Scientist: The starting design is a 63-residue minibinder against a DJ-1/PfpI domain-containing protein from Actinomycetes.

Target: MYYPGGHGPMEDLAFDADSGKLLVDALASGKPLAVVCHAPAALLATRDADGTSPFAGYRITGFTNDEEEAVGLASKAKWLMEDEVKKLGVEFSCGPIWQPYTVVDRNLYTGQNPASAGPLAQELLKVLT

Starting binder: SPEDDYKALIFAIMPAGEEARRRMDIFARFPEDIPGAELLEARIREYREEDYAEWEMTFFIRR

Predicted complex (target, then binder):
Amino acid sequence: MYYPGGHGPMEDLAFDADSGKLLVDALASGKPLAVVCHAPAALLATRDADGTSPFAGYRITGFTNDEEEAVGLASKAKWLMEDEVKKLGVEFSCGPIWQPYTVVDRNLYTGQNPASAGPLAQELLKVLT
Amino acid sequence: SPEDDYKALIFAIMPAGEEARRRMDIFARFPEDIPGAELLEARIREYREEDYAEWEMTFFIRR
């Protein structure tokens, strides 16, 4: 049966207050925080009581609407991650679908898709070694 | 706690499959290149629909 409200783990985390707090604390700590592919959906749980997220104004990337269409999920989901995270006030950018694309802004490291994992790990190594 | 003792946090959610499995290995082995670091925790959750699955991967990297 199709799960209403999006794609399973994305939807669960988008409404998980404990996950949201973990992400907010990680961001505030200044330690490297990496958020990859569909994981930016979890940022939807970082809004405070007035609807404002500490992630507002950060440059990020993530799994694009075009990639969601390419995997056949755009027509099945109630919401698209790229559209919803943009509403948080992030500066979303992306490269061609399936190509490696990463964004680093302060301590926030984001990767567009599975192909971005290697390059993103290399960015993290620059600050962890 | 893990939240106080980690050096980095990696949060990845990807469509499940052979490619995602290979990419999971990159993040799971990532600490091997960092002196003194180890992977404190890897959480993997799978969500399945009729013809779609995703993996959630969370890694806490210690020292």

How does it sit?

Colleague: The binder's first strand pairs with a target strand, with Leu9, Phe11 and Ile13 making backbone hydrogen bonds along the target's Pro32 to His38 stretch. Its helix lies against the target from Pro114 to Leu128, and its second and third strands reach the target's Pro9 and Leu13. All the structures and binding changes here are computed from predicted interfaces, rather than measured.

Scientist: What is the expected outcome of I13Y+E49L relative to the start?

Colleague: Binding is likely impaired, so the start remains the running best. Binder Ile13 fits among the target's Pro9, Leu13, His38 and Ala39, while binder Glu49 touches target Tyr2. The variant cannot be placed reliably. Tyrosine may be too bulky for the isoleucine's site, but either mutation could be responsible.

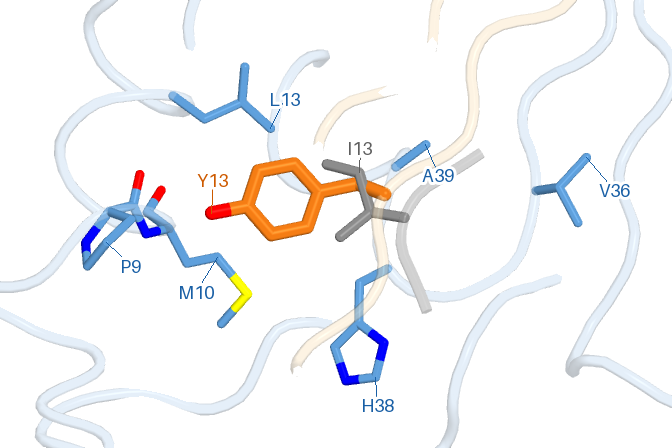
I13Y beside target Pro9, Leu13, His38 and Ala39, with the old side chain gray, the new one orange and target residues blue. Dashes in these pictures mark polar contacts in a single prediction; the description keeps to bonds found in a majority of the models.

Scientist: Does F30L+E56K improve affinity?

Colleague: Yes, predicted affinity improves, making this the running best. In the binder's helix, Leu30 keeps phenylalanine's contacts with target Leu124 and Leu125 but gives up Ala121 and Leu128. Binder Lys56 only grazes target Leu13, where glutamate packed, and binder Glu54 loses its hydrogen bond to target His38. These losses don't explain the gain.

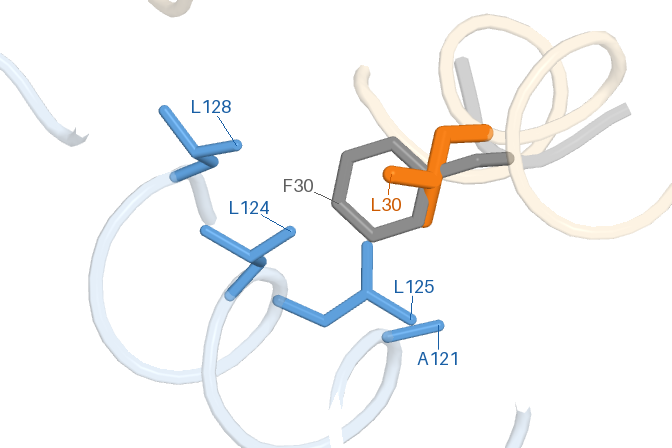
F30L beside target Ala121, Leu124, Leu125 and Leu128.

Scientist: What does R23A do to affinity?

Colleague: It raises predicted affinity greatly and is carried forward. The helix's Arg23 rests against target Pro114 and Ala117, which alanine hardly reaches. Elsewhere, binder Phe11 gains target Ser19, and binder Tyr47 gains target Asp12 and Leu13. Removing a long, charged side chain may let the whole binder settle more closely.

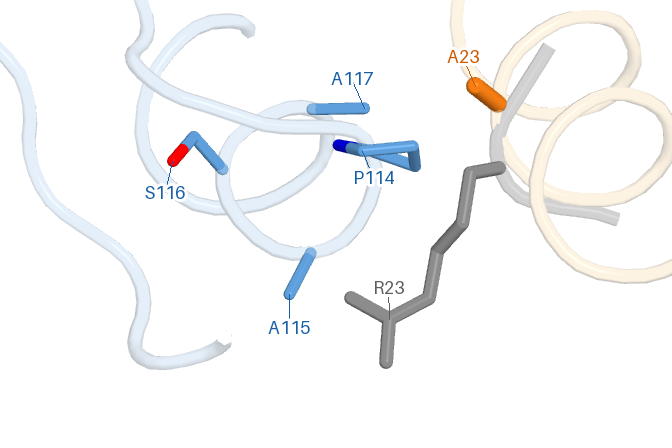
R23A near target Pro114 and Ala117.

Scientist: What would you anticipate from K7D+D33E+E49F?

Colleague: An improvement in modelled binding, so all three join the running best. Binder position 7 still skims target Lys31 and Pro32, and position 33 stays against target Leu125. Binder Phe49 keeps the contact with target Pro9 while removing a negative charge near target Asp12, and binder Arg63 gains target Leu128. Relief of repulsion is plausible, though this step isolates no single mutation.

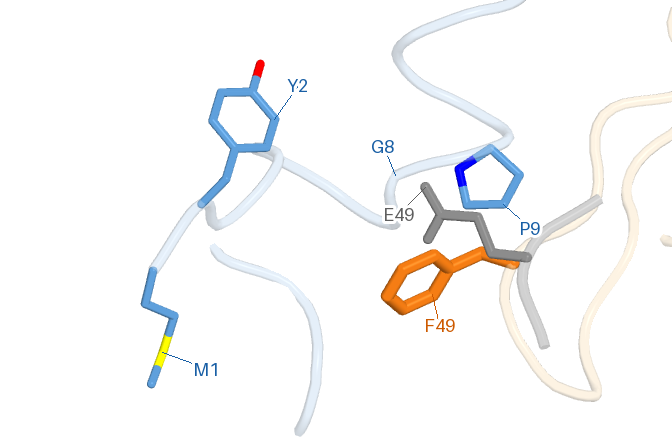
E49F beside target Tyr2, Gly8 and Pro9.

Scientist: Does Y6R+I10L+P15M leave affinity intact?

Colleague: No, predicted affinity drops sharply. In the running best, Tyr6 meets target Ala26 and Lys31, Ile10 meets target Ala34 and Leu124, and Pro15 meets target His38. The mutations span the pairing strand and the loop before it, but with no dependable placement for the variant, the cause stays open.

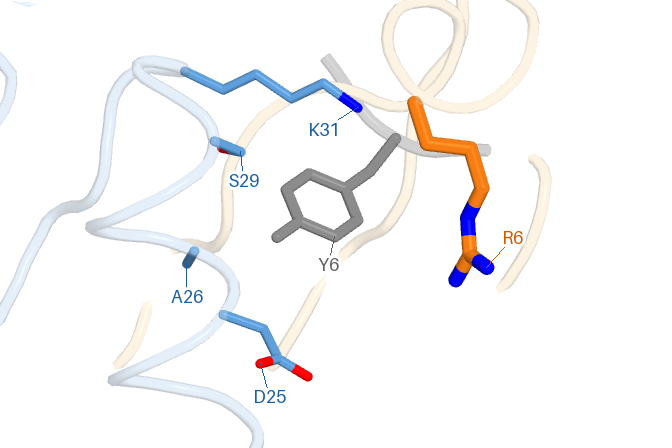
Y6R, laid onto the earlier design's pose, near target Ala26 and Lys31.

Scientist: How should F11L+F27W compare with the running best?

Colleague: Binding is likely comparable, and neither is kept. Binder Leu11 retains the backbone bonds and target Leu23 and Ala39, but loses Ser19 and Ala42. Binder Trp27 covers target Val36 and Ala117 as phenylalanine does, adding a hydrogen bond to that alanine's backbone without a net gain for the pair.

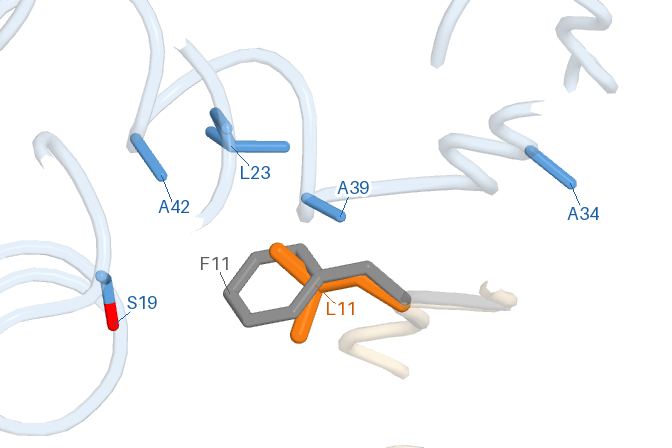
F11L among target Ser19, Leu23, Ala39 and Ala42.

Scientist: Can you tell me whether Y52Q improves affinity?

Colleague: No, computed affinity is steady. On the binder's third strand, Tyr52 lies against target Pro9 and Leu73, whereas glutamine only brushes target Tyr3 and Leu73. The ring's packing therefore seems dispensable.

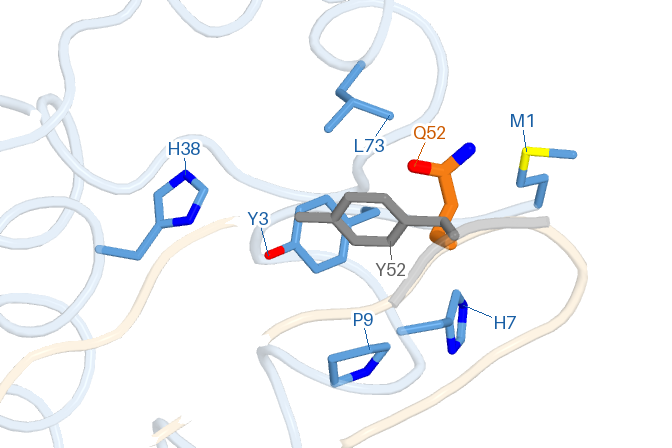
Y52Q near target Tyr3, Pro9 and Leu73.

Scientist: What does L9P+F11A+E54R do to binding?

Colleague: It greatly reduces predicted affinity. Proline at binder position 9 has no amide hydrogen to donate, and the backbone bond to target Pro32 disappears. Binder Ala11 loses all of phenylalanine's packing, including target Leu23 and Ala39. Binder Arg54 keeps the hydrogen bond to target His38 and adds a salt bridge to Glu68, but leaves target Met10 and Leu13. Damage along the pairing strand is a plausible cause, though the effects are entangled.

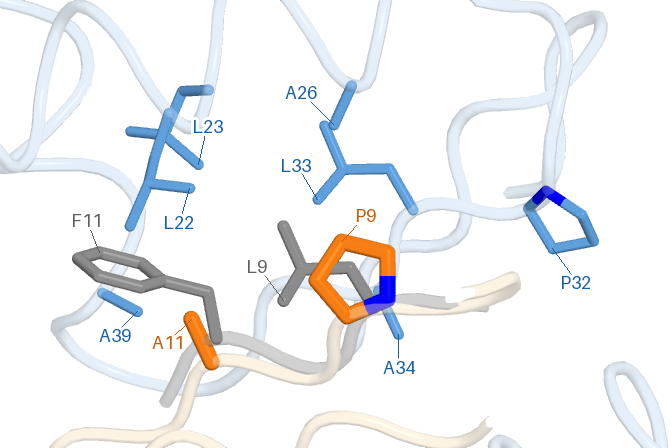
L9P+F11A beside target Leu22, Leu23, Pro32, Leu33 and Ala39.

Scientist: What would you expect from R63M?

Colleague: Essentially no change in predicted binding. The binder's terminal residue leans on target Leu128 either way, suggesting that this contact needs no positive charge.

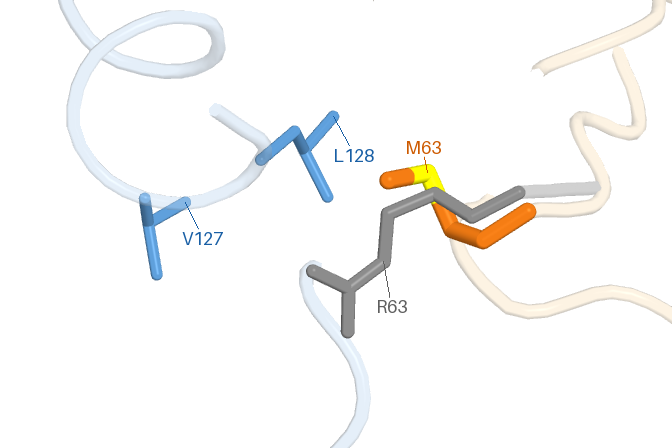
R63M beside target Val127 and Leu128.

Scientist: Does K56E preserve affinity?

Colleague: Yes, modelled affinity is intact, and lysine stays. In the running best, Lys56 now forms a salt bridge with target Asp16 and hydrogen bonds to target Ser19 and the Leu13 backbone. Glutamate loses these, so they seem to add little, perhaps because water competes for the same groups. That hints that F30L mattered more in the earlier pair, although the surrounding design has since changed.

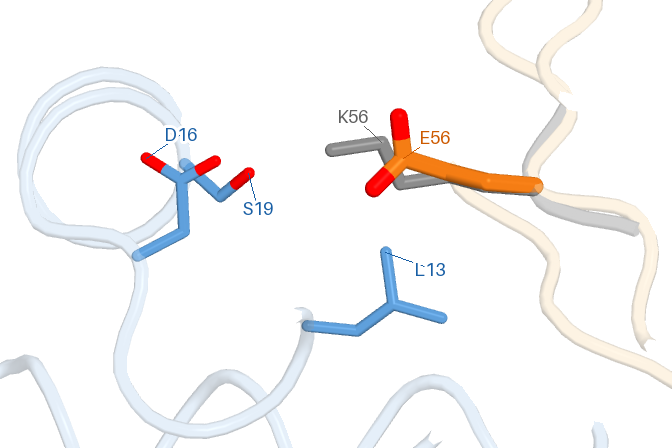
K56E near target Leu13, Asp16 and Ser19.

Scientist: Give me the expected outcome of I10V.

Colleague: Likely comparable to the running best. Binder Val10 keeps target Ala34 but, being one carbon smaller, no longer reaches target Leu124. Both side chains are beta-branched and suit a strand, which may explain the tolerance.

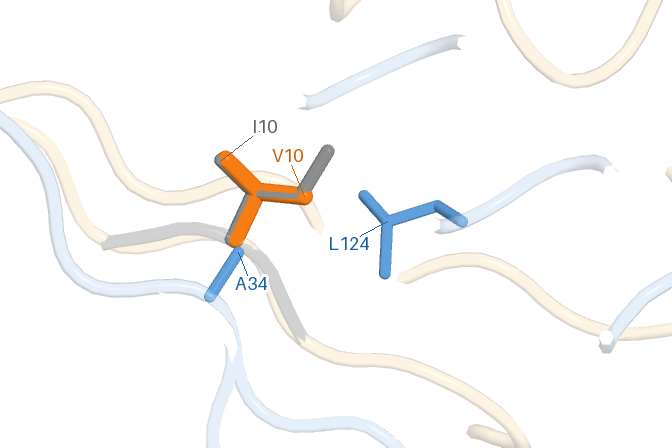
I10V beside target Ala34 and Leu124.

Scientist: Is affinity any better with R45V?

Colleague: No, it is predicted to hold steady. Arg45, on the binder's second strand, only skims target Leu13 and Asp16, and valine just grazes that leucine. There appears to be little interaction to lose.

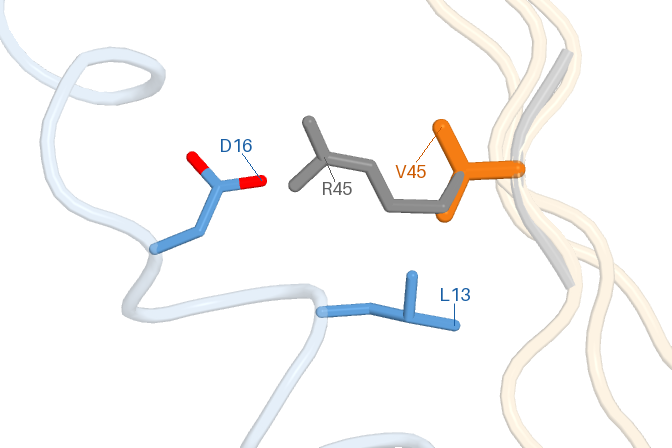
R45V near target Leu13 and Asp16.

Scientist: What does F11L do on its own?

Colleague: It leaves predicted affinity alone. Binder Leu11 again holds target Leu23 and Ala39 and the backbone pairing, while giving up target Ser19 and Ala42. A sizeable aliphatic side chain apparently suffices, which also suggests that F27W was roughly neutral alongside it.

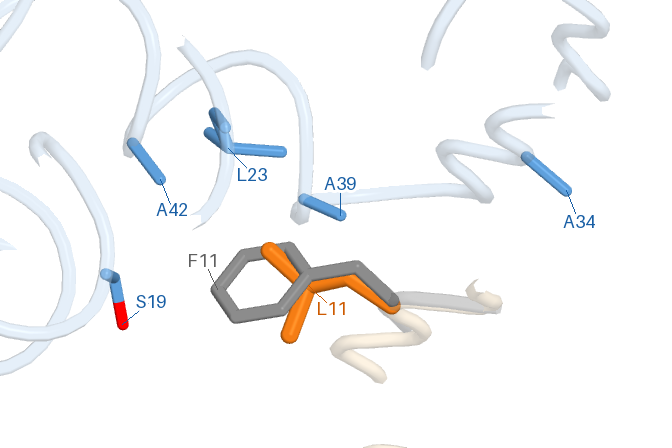
F11L beside target Leu23, Ala34 and Ala39.

Scientist: What outcome would you anticipate for F49V+R63F?

Colleague: Essentially no change in computed binding. Binder Val49 keeps target Pro9 and adds Met1 and Tyr3, while binder Phe63 takes over arginine's contact with target Leu128. Position 49 doesn't seem to require a ring.

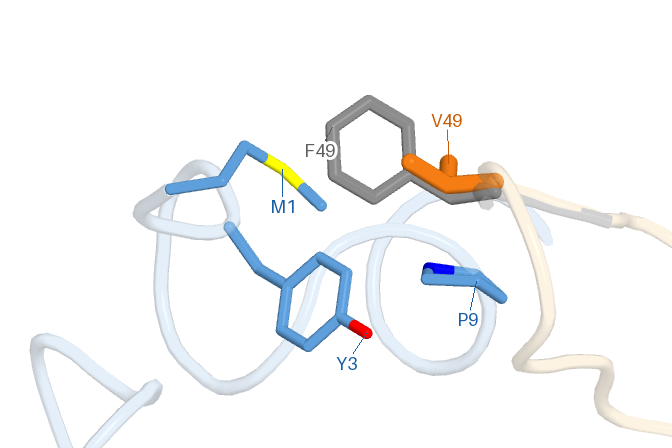
F49V near target Met1, Tyr3 and Pro9.

Scientist: Is affinity intact with D7W+L9Y+E54M?

Colleague: No, predicted affinity falls steeply. Binder Trp7 lies against target Ser29 and Lys31, where aspartate made little contact. Binder Tyr9 keeps its backbone bonds but trades target Leu22 and Leu33 for Ala26. Binder Met54 loses glutamate's packing and its hydrogen bond to target His38, and binder Tyr6 loses its backbone bond to target Lys31. Any of these losses could contribute.

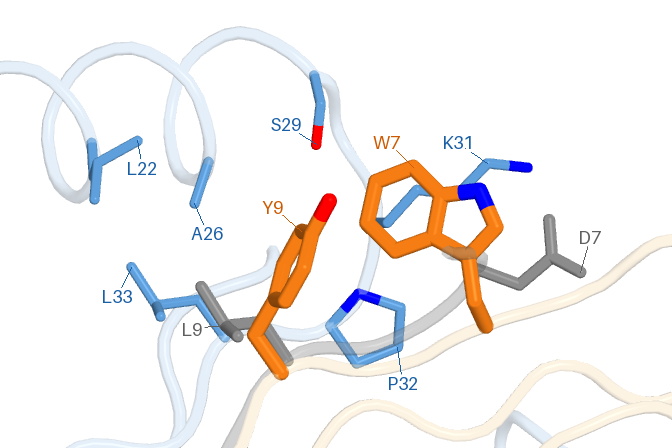
D7W+L9Y beside target Leu22, Ala26, Ser29, Lys31 and Leu33.

Scientist: How is L9K+F11Y+A23V expected to fare?

Colleague: Likely on a par with the running best. Binder Lys9 loses target Leu22 but keeps Leu33, presumably through its aliphatic stem. Binder Tyr11 sits against target Leu23 and Leu33, leaving Ala39 and Ala42, and the backbone pairing survives. Binder Val23 meets target Pro114 and Ala117 more fully than alanine does. These positions seem to have some latitude, though gains and losses could be cancelling.

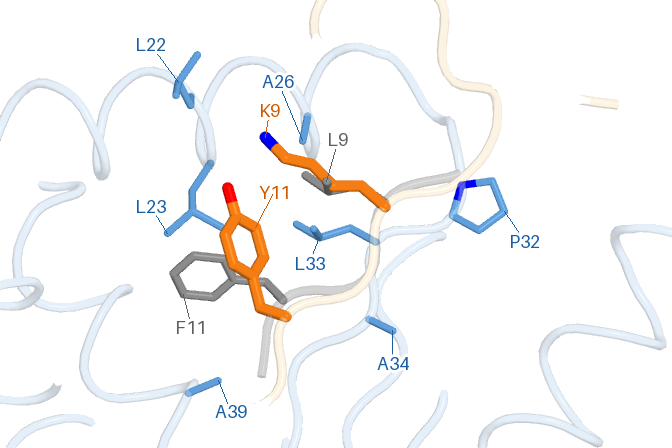
L9K+F11Y beside target Leu22, Leu23, Leu33 and Ala39.

Scientist: Does Y6R+A8S improve affinity?

Colleague: No, modelled affinity drops. Binder Arg6 scarcely reaches target Lys31, losing both tyrosine's packing and the backbone bond. Binder Ser8 contacts target Pro32, whereas alanine touched target Leu128. Both steps containing Y6R fare worse, which casts suspicion on it, but neither tests it alone.

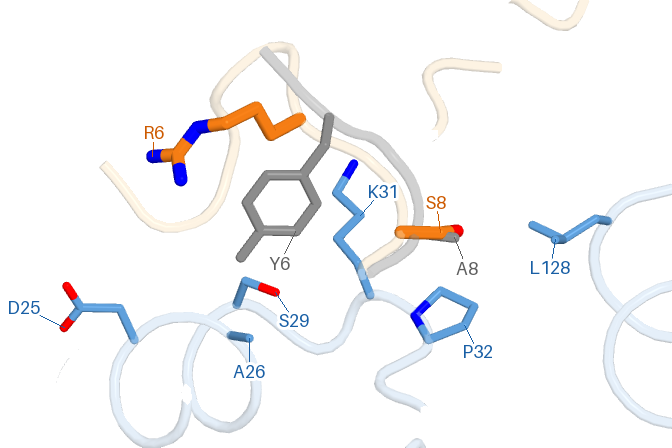
Y6R+A8S near target Ala26, Lys31, Pro32 and Leu128.

Scientist: What does E19Y+R63K do to affinity?

Colleague: The prediction leaves it about where it is. In the binder's helix, Tyr19 rests on target Pro114 as glutamate does. Binder Lys63 keeps target Leu128 and adds a hydrogen bond to its backbone, which may be worth little at a flexible chain end.

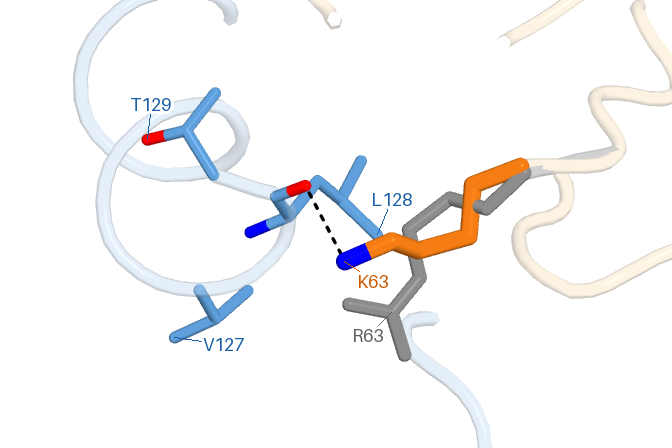
R63K beside target Val127, Leu128 and Thr129.

Scientist: What would you expect of R45Y+Y47E?

Colleague: Essentially no change in predicted binding. Binder Tyr45, like arginine, hardly meets target Leu13. Binder Glu47 preserves tyrosine's contacts with target Pro9, Asp12 and Leu13, while bringing a like charge near that aspartate. This tolerance is a reason for caution about crediting the earlier gain to charge relief at binder position 49.

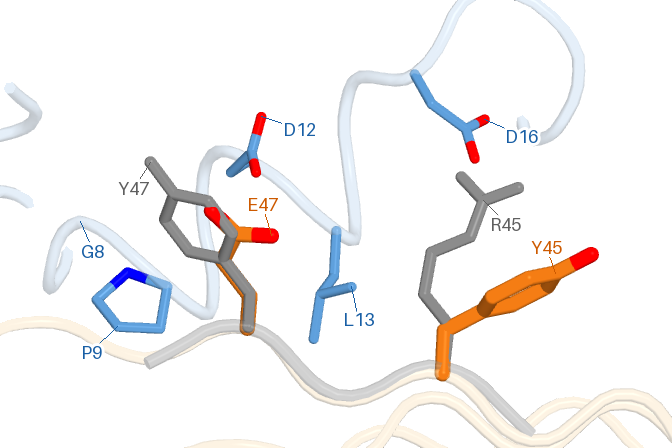
R45Y+Y47E near target Pro9, Asp12, Leu13 and Asp16.

Scientist: Which design is best overall?

Colleague: The one carrying K7D+R23A+F30L+D33E+E49F+E56K, which is predicted to bind far better than the start.

Its sequence: SPEDDYDALIFAIMPAGEEARRAMDIFARLPEEIPGAELLEARIREYRFEDYAEWKMTFFIRR

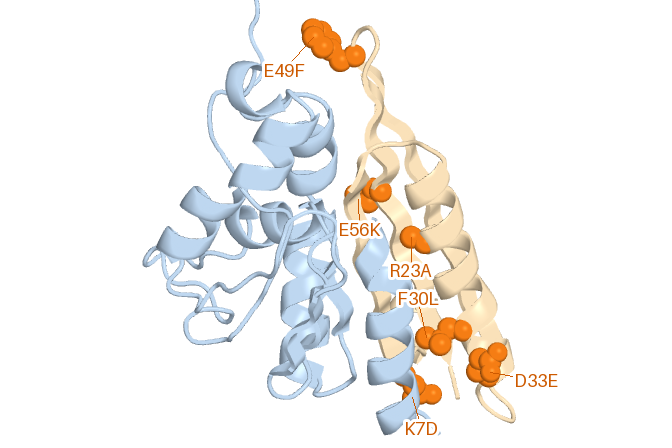
The whole final complex, with the target pale blue, the binder pale orange and side chains that differ from the start as orange spheres.

Scientist: So what does this target want from a binder?

Colleague: The predictions favor a strand whose backbone pairs along target Pro32 to His38, carrying mostly hydrophobic side chains. On the binder, that means Leu9, isoleucine or valine at 10, phenylalanine or leucine at 11, and Ile13, preceded by Tyr6 and Ala8.

In the binder's helix, they favor a small residue at 23, facing target Pro114 and Ala117, which is the clearest single-mutation lesson. Leu30 suits the hydrophobic surface of target Leu124 and Leu125. Across the binder's sheet, the best design has a nonpolar residue at 49 against target Pro9, and Glu54 bonded to target His38. Binder positions 45, 52, 56 and 63 are permissive.

The predictions disfavor arginine at binder position 23. With less certainty, since the mutations came in groups, they also warn against arginine at 6, tyrosine at 13, and combinations that disturb the pairing strand's bonds or packing while replacing Glu54.